# Side-chain swaps in a minibinder against a radical SAM protein

The starting design is a 93-residue minibinder that lays its first strand alongside a strand of the target, a radical SAM protein from Eubacteriales (possibly just one domain).

Target: MLRELVNKLYDKAVDLAIETSGFFQFDRVKDILEKLNLIFIDIKHMDDSKHRFYTGVGNKNILENISRLKELKVPVVVRIPVIYGVNSDKENIKKTAGFIKDNLDKPKLELLPYHSFGDSKYEVLGLEKPSPKFKVPSQECLRELCKIIENEGVQLVNYR

Starting binder: RRRADPDAYANRNAPGGVRVFIPADLNDRTRTYDVEVIVERADGTERRRYRYDNAADVVDAIGRIVDDIRDDLARSGDADDARVLVIIRPADR

A model of the two together, with the target as the first chain:
Amino acid sequence: MLRELVNKLYDKAVDLAIETSGFFQFDRVKDILEKLNLIFIDIKHMDDSKHRFYTGVGNKNILENISRLKELKVPVVVRIPVIYGVNSDKENIKKTAGFIKDNLDKPKLELLPYHSFGDSKYEVLGLEKPSPKFKVPSQECLRELCKIIENEGVQLVNYR
Amino acid sequence: RRRADPDAYANRNAPGGVRVFIPADLNDRTRTYDVEVIVERADGTERRRYRYDNAADVVDAIGRIVDDIRDDLARSGDADDARVLVIIRPADR
Repeated sequence: MLRELVNKLYDKAVDLAIETSGFFQFDRVKDILEKLNLIFIDIKHMDDSKHRFYTGVGNKNILENISRLKELKVPVVVRIPVIYGVNSDKENIKKTAGFIKDNLDKPKLELLPYHSFGDSKYEVLGLEKPSPKFKVPSQECLRELCKIIENEGVQLVNYR
Repeated sequence: RRRADPDAYANRNAPGGVRVFIPADLNDRTRTYDVEVIVERADGTERRRYRYDNAADVVDAIGRIVDDIRDDLARSGDADDARVLVIIRPADR
């Protein structure tokens, strides 16, 4: 269905944006990705074991796919769905910014603060239901994370 | 309420454009989908909402949704200034 939808809309000259977890077989979807105008892709944690614990899959395929996005001419925004106490530590954010700086031509990063009532546009983990222990990051926490990202030379962006 | 970064709207650097926001999981034949159309004009924001029983119904309808919005904007003289965002997402409940 995704391929059919993309092809139909591509023929209508609309601007196409996709939201993905990044867990895919790159060579099988490369042709679809090339038709997009914007790709949002999530990094939920740089530690593979923690990524698997919280999401059910490791991050190795996702990180490899991100590193291959430079093969495309499509703009990419990496997103971190920020959950306090899960992925909000400074080391994780610095590693994320460093990774995308090293692997994307024009690295852009968006922080998506977790909300208990959830903005459906910004699904947190791509899973059914958040854990009751998930906590909203404070504005002070978010400001400090933004400084770390900027210090790494990565552009912060905001898509509602 | 404050508004987010100008880039949060349907691509302010491409006036008169329609952006369609697609979920990567649009392969589930039994899952219900919402399609929300957000039209931002100088004088306000209009929202239209549709619900489809499966992804195939979304694919069948989406071209007409885009065409109808473009036709409406052409009739009102807003085609060059309005921003349109079409959000396709799974319906949770």

Binder V18, V20, I22 and A24 make backbone hydrogen bonds along target D15, A17 and E19. The binder's second helix covers the target's N-terminal stretch, from M1 to V14. All structures are computed rather than measured, and each effect comes from comparing predicted interfaces.

## N27S and I62M

Binder N27 hydrogen-bonds to the backbone of target M1 and L2, while I62 rests on target L5 and L9. The swapped design is predicted to bind better and becomes the current lead.

S27 gives up those bonds, M62 keeps both leucines, and binder I22 now reaches target L2. Flexible methionine may fit this greasy patch more comfortably, though either swap could be responsible.

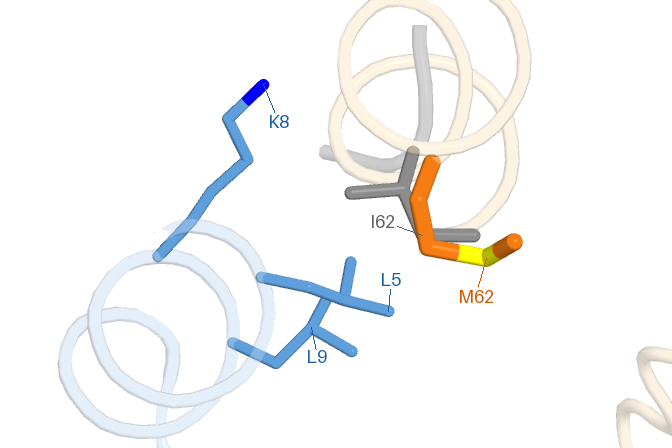
I62M beside target L5, K8 and L9, with the old side chain gray, the new one orange and target residues blue. Throughout, dashed lines are the polar contacts of just the one model drawn; the text goes by what most predictions agree on, which may be fewer bonds.

## P23F, A24L and V59A

Binder P23 grazes target E19, A24 touches it and bonds to its backbone, and V59 sits against target M1, E4 and L5. Predicted binding is sharply reduced.

The binder moves. F23 leans on E19, L24 keeps only the backbone bond, and A59 loses M1 and a backbone bond to target K8. Alanine may underfill that spot, but the strand swaps could also contribute.

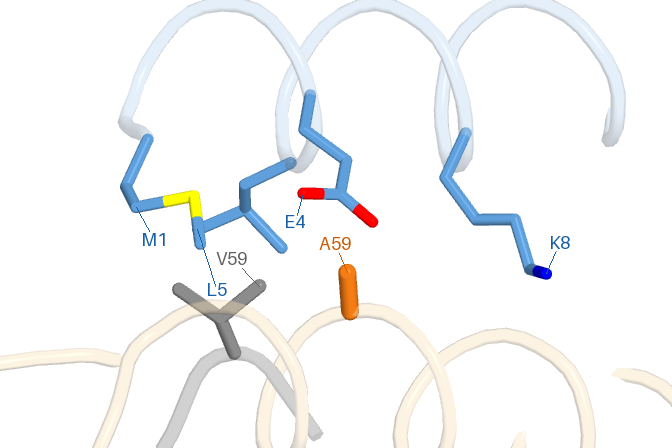
V59A with target M1, E4, L5 and K8.

## D7E, T45V and A56R

Binder D7 pairs with target K108, T45 is off the interface, and A56 touches target M1. Predicted binding is essentially unchanged, so the lead stays.

In a shifted pose, R56 keeps M1 and forms a salt bridge with target E4, while E7 loses K108. The gain and loss may cancel.

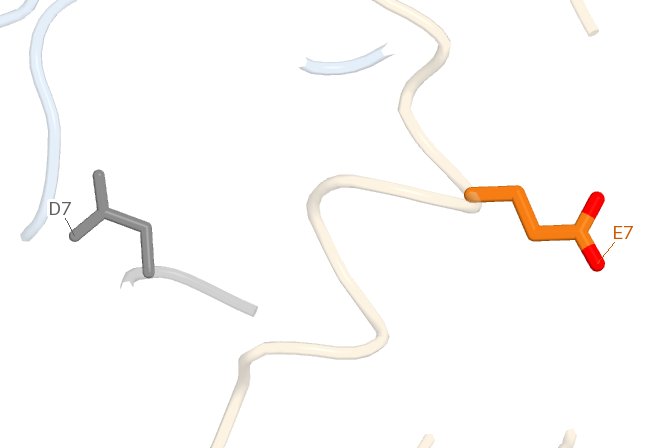
D7E, with the old binder laid onto the new pose and no target residue near enough to draw.

## V20T and V66G

Binder V20 nestles against target L9 and V14, and V66 also covers V14. This design is far less likely to bind, by the model.

No reliable placement emerges, so contacts cannot be read. Threonine brings a hydroxyl to a hydrophobic patch, and glycine removes a side chain and tends to destabilize helices. Either could be costly.

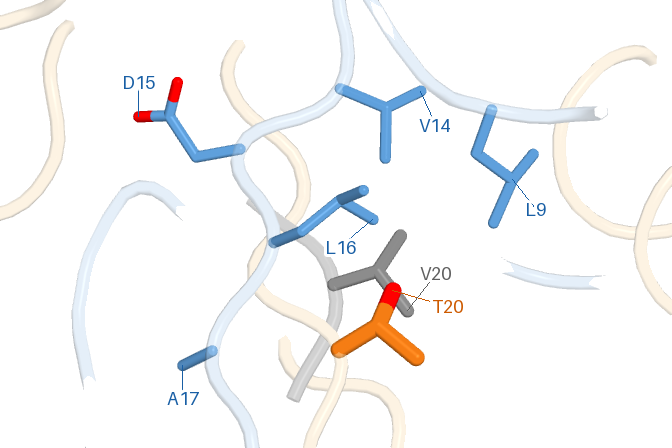
V20T with target L9, V14, D15, L16 and A17.

## V59F, D92T and R93Q

Binder V59 lies on target M1, E4 and L5. In the tail, D92 has no lasting partner and R93 brushes target Y122. The swaps are predicted to weaken binding greatly.

F59 adds side-chain contact with target K8, but the binder is displaced and its A56 leaves M1. With the tail so little involved, the bulky ring is the likelier cause.

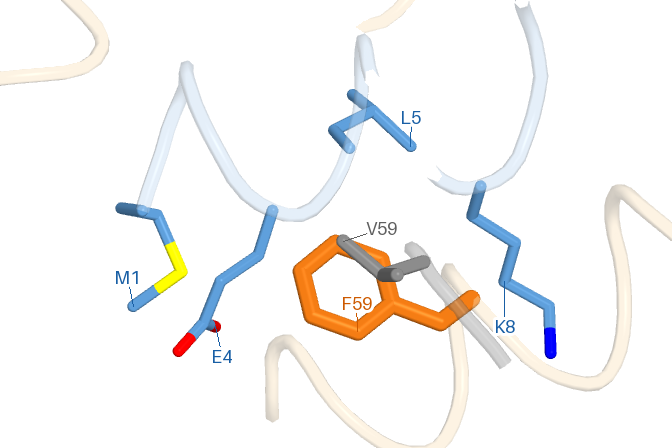
V59F with target M1, E4, L5 and K8, the old binder overlaid on the new pose.

## A4P, A24R and L26H

Binder A4 is free of the target, A24 sits on target E19, and L26 skims target M1 and L5. The design is predicted to bind worse.

P4 grazes target H115, and H26 loses contact. R24 reaches widely, forming a salt bridge with target D42 but approaching positive K44. That repulsion, the lost leucine or the accompanying change of pose may outweigh the new contacts.

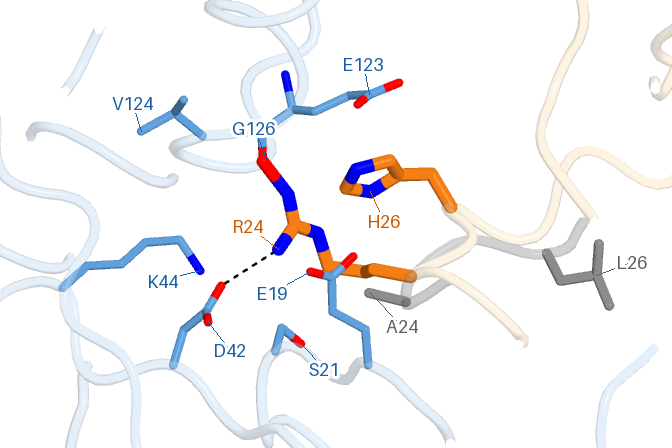
A24R and L26H with target E19, S21, D42, K44, E123, V124 and G126.

## G17Q, F21V and A56R

Binder G17 has no regular partner, F21 lies against target E19 and F40, and A56 touches target M1. Predicted binding is improved, making this the current lead.

Q17 grazes target D15, V21 keeps E19 but loses F40, and R56 again bridges to target E4. That bridge may help now that D7E is absent. Valine and glutamine also suit a strand better than glycine does in general, so the credit cannot be assigned to one swap.

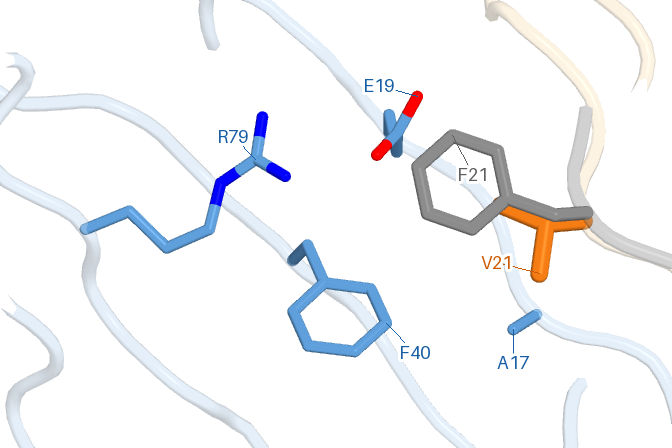
F21V with target A17, E19, F40 and R79.

## R12H and S76A

Neither binder R12 nor S76 holds on to the target. The design is about as likely to bind, by the model, and is set aside.

The binder resettles, with H12 bonding to the backbone of target N158 and binder Y9 to target E19. These additions seem to count for little.

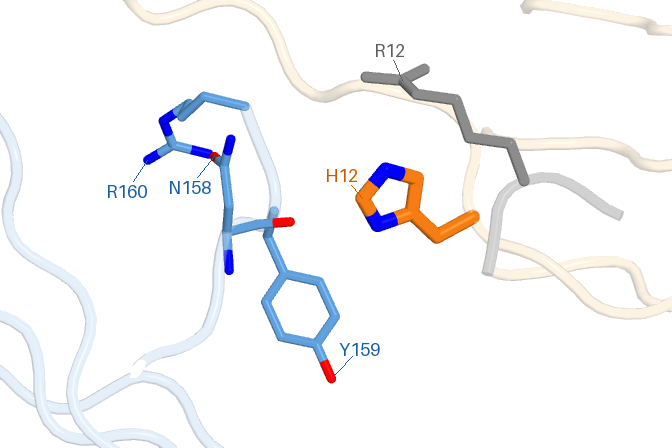
R12H near target N158, Y159 and R160.

## R19H and V66F

Binder R19 makes a salt bridge with target D15, and V66 covers target V14. Predicted binding drops steeply.

H19 offers D15 only an ordinary hydrogen bond. F66 reaches target L9 as well, but the binder shifts and its D67 and R70 lose target K12. The ring may wedge the helix away, and the lost charge pair may add to the cost.

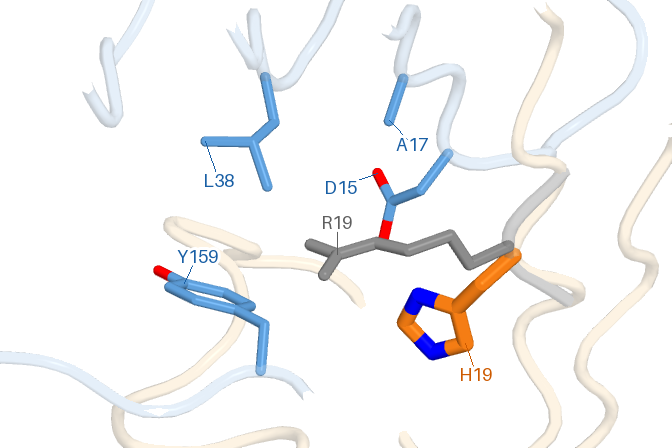
R19H with target D15, A17, L38 and Y159.

## N11K, A14E and T32A

Binder N11, A14 and T32 are loop residues without stable target partners. Predicted binding holds level, and the lead is kept.

K11 gains a backbone hydrogen bond to target Y159, apparently too peripheral to matter. The other two remain unengaged.

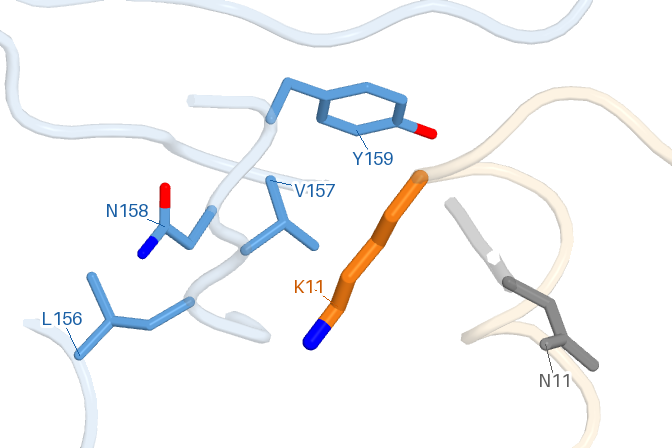
N11K by target L156, V157, N158 and Y159, with the old binder superposed on the new pose.

## P6A and A10L

Binder P6 makes no lasting contact, and A10 brushes target N158 and Y159. These swaps leave predicted binding about the same and are dropped.

The binder moves and L10 only skims N158, suggesting that leucine finds no pocket here.

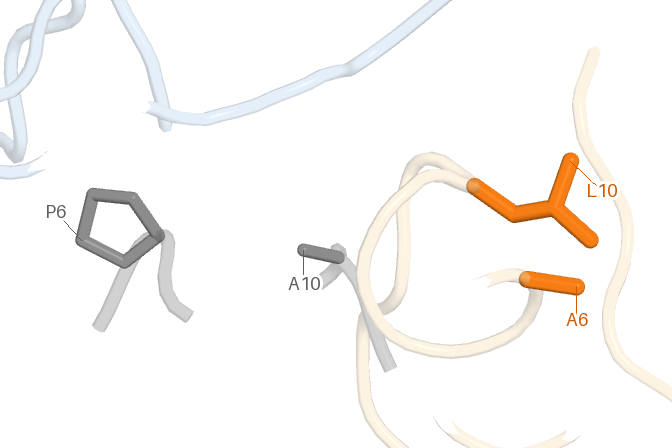
P6A and A10L, with the old binder overlaid on the new pose and no target residue within drawing range.

## R2G and D7W

Binder R2 touches and hydrogen-bonds to target Y10, while D7 has no partner in the current lead. The design is predicted to bind about equally well, so the lead stands.

G2 loses Y10, and W7 meets target L156 in an altered pose. These contacts may be minor, or may offset each other.

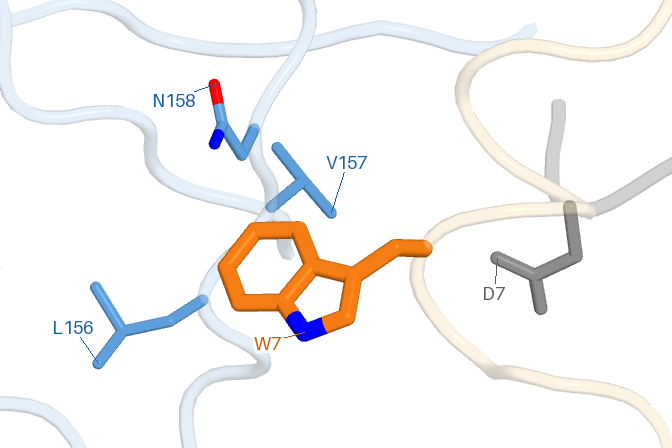
D7W near target L156, V157 and N158, the old binder laid onto the new pose.

## A10L and V18L

Binder A10 lightly touches target N158 and Y159, and V18 pairs with the backbone of target D15. No real change in binding is predicted, and neither swap is kept.

The binder shifts and L10 is out of contact. L18 preserves the backbone bond, probably the main job of that position.

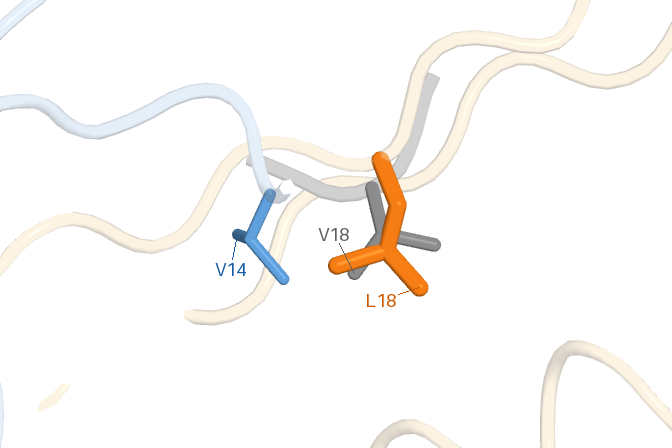
V18L beside target V14.

## Y9N and I22L

Binder Y9 grazes target Y159, and I22 rests on target L5 while pairing with target A17 and E19. Predicted binding is much as before, leaving the lead in place.

N9 loses contact. L22 keeps the pairing and L5, and adds target L2 and I18. A similar-sized hydrophobic residue seems to serve equally well.

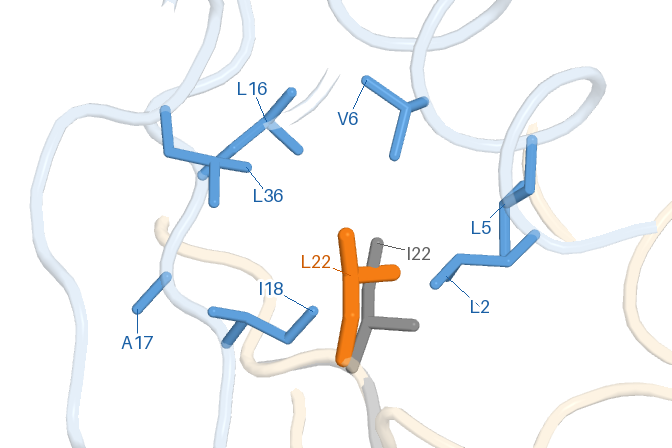
I22L among target L2, L5, V6, L16, A17, I18 and L36.

## A10L, D43S and D57E

Binder A10 skims target N158 and Y159, while D43 and D57 are unengaged. Again, predicted binding is unchanged and the lead stays.

The binder repositions, but none of the new side chains settles on the target, which probably explains the indifference.

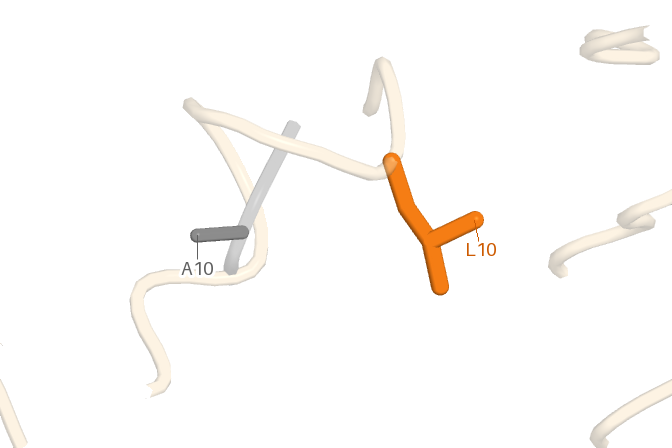
A10L, with the old binder superposed on the new pose and no target residue close enough to show.

## I22A and V59Y

Binder I22 and V59 both press on target L5, from strand and helix respectively. The design is predicted to bind far worse.

The model cannot place it with confidence. Alanine may leave a cavity, and tyrosine may crowd position 59, as phenylalanine appeared to.

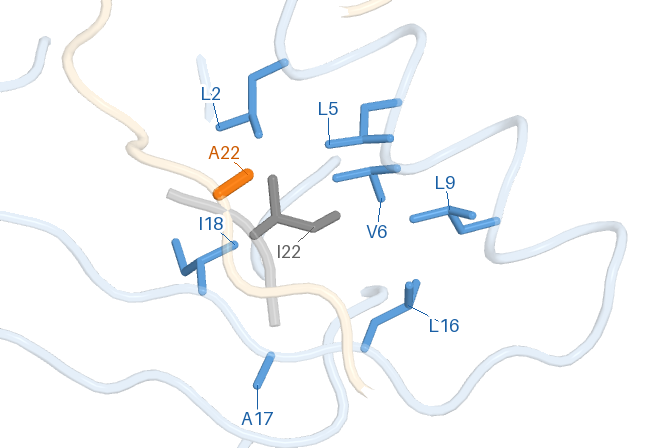
I22A with target L2, L5, V6, L9, L16, A17 and I18.

## A4T, A24I and D67R

Binder A4 is unengaged, A24 tucks against target I18 and T20, and D67 forms a salt bridge with target K12. Together the swaps are predicted to weaken binding.

T4 stays free and I24 adds target F24, but the binder shifts, R67 loses K12 and binder V66 leaves target V14. Reversing a charge beside a lysine is a plausible cause, as is extra bulk at position 24.

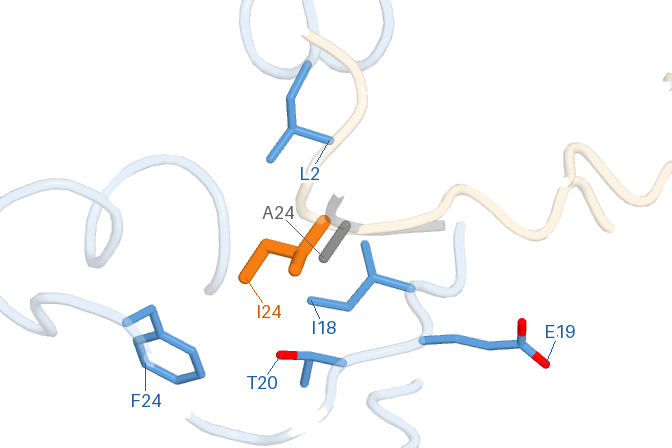
A24I with target L2, I18, E19, T20 and F24.

## What this target wants

The best design overall carries G17Q, F21V, N27S, A56R and I62M. It has a confidently modelled interface and is predicted to bind far better than the start.

Final binder: RRRADPDAYANRNAPGQVRVVIPADLSDRTRTYDVEVIVERADGTERRRYRYDNARDVVDAMGRIVDDIRDDLARSGDADDARVLVIIRPADR

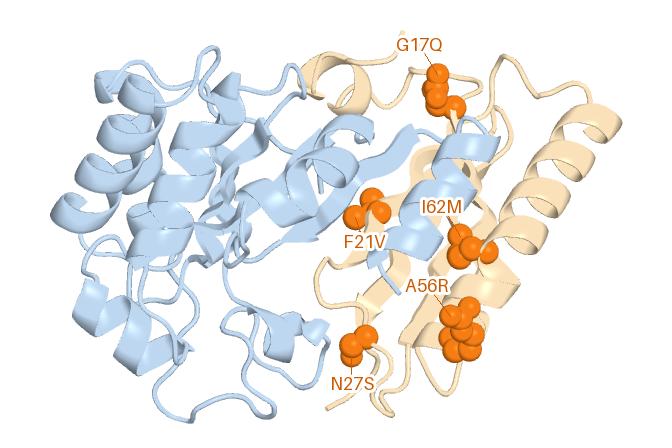
The final complex, with the target pale blue, the binder pale orange and the changed side chains as orange spheres.

The predictions favor a strand, binder positions 18 to 24, paired with target D15 to E19, beside a snug hydrophobic surface over target M1, L5, L9 and V14. That means valine at binder 20, 59 and 66, isoleucine or leucine at 22, and methionine at 62, as in the best design. Around this core, they favor complementary charges: binder R19 with target D15, D67 with target K12 and possibly R56 with target E4.

Avoid shrinking 59 or 66 or putting rings there, making 20 polar, trimming 22, enlarging 24 or breaking the charge pairs at 19 and 67. Each appears only in designs with reduced predicted binding, though always alongside other swaps. Extra contacts between the binder's N-terminal region and the target's C-terminus bring no predicted gain.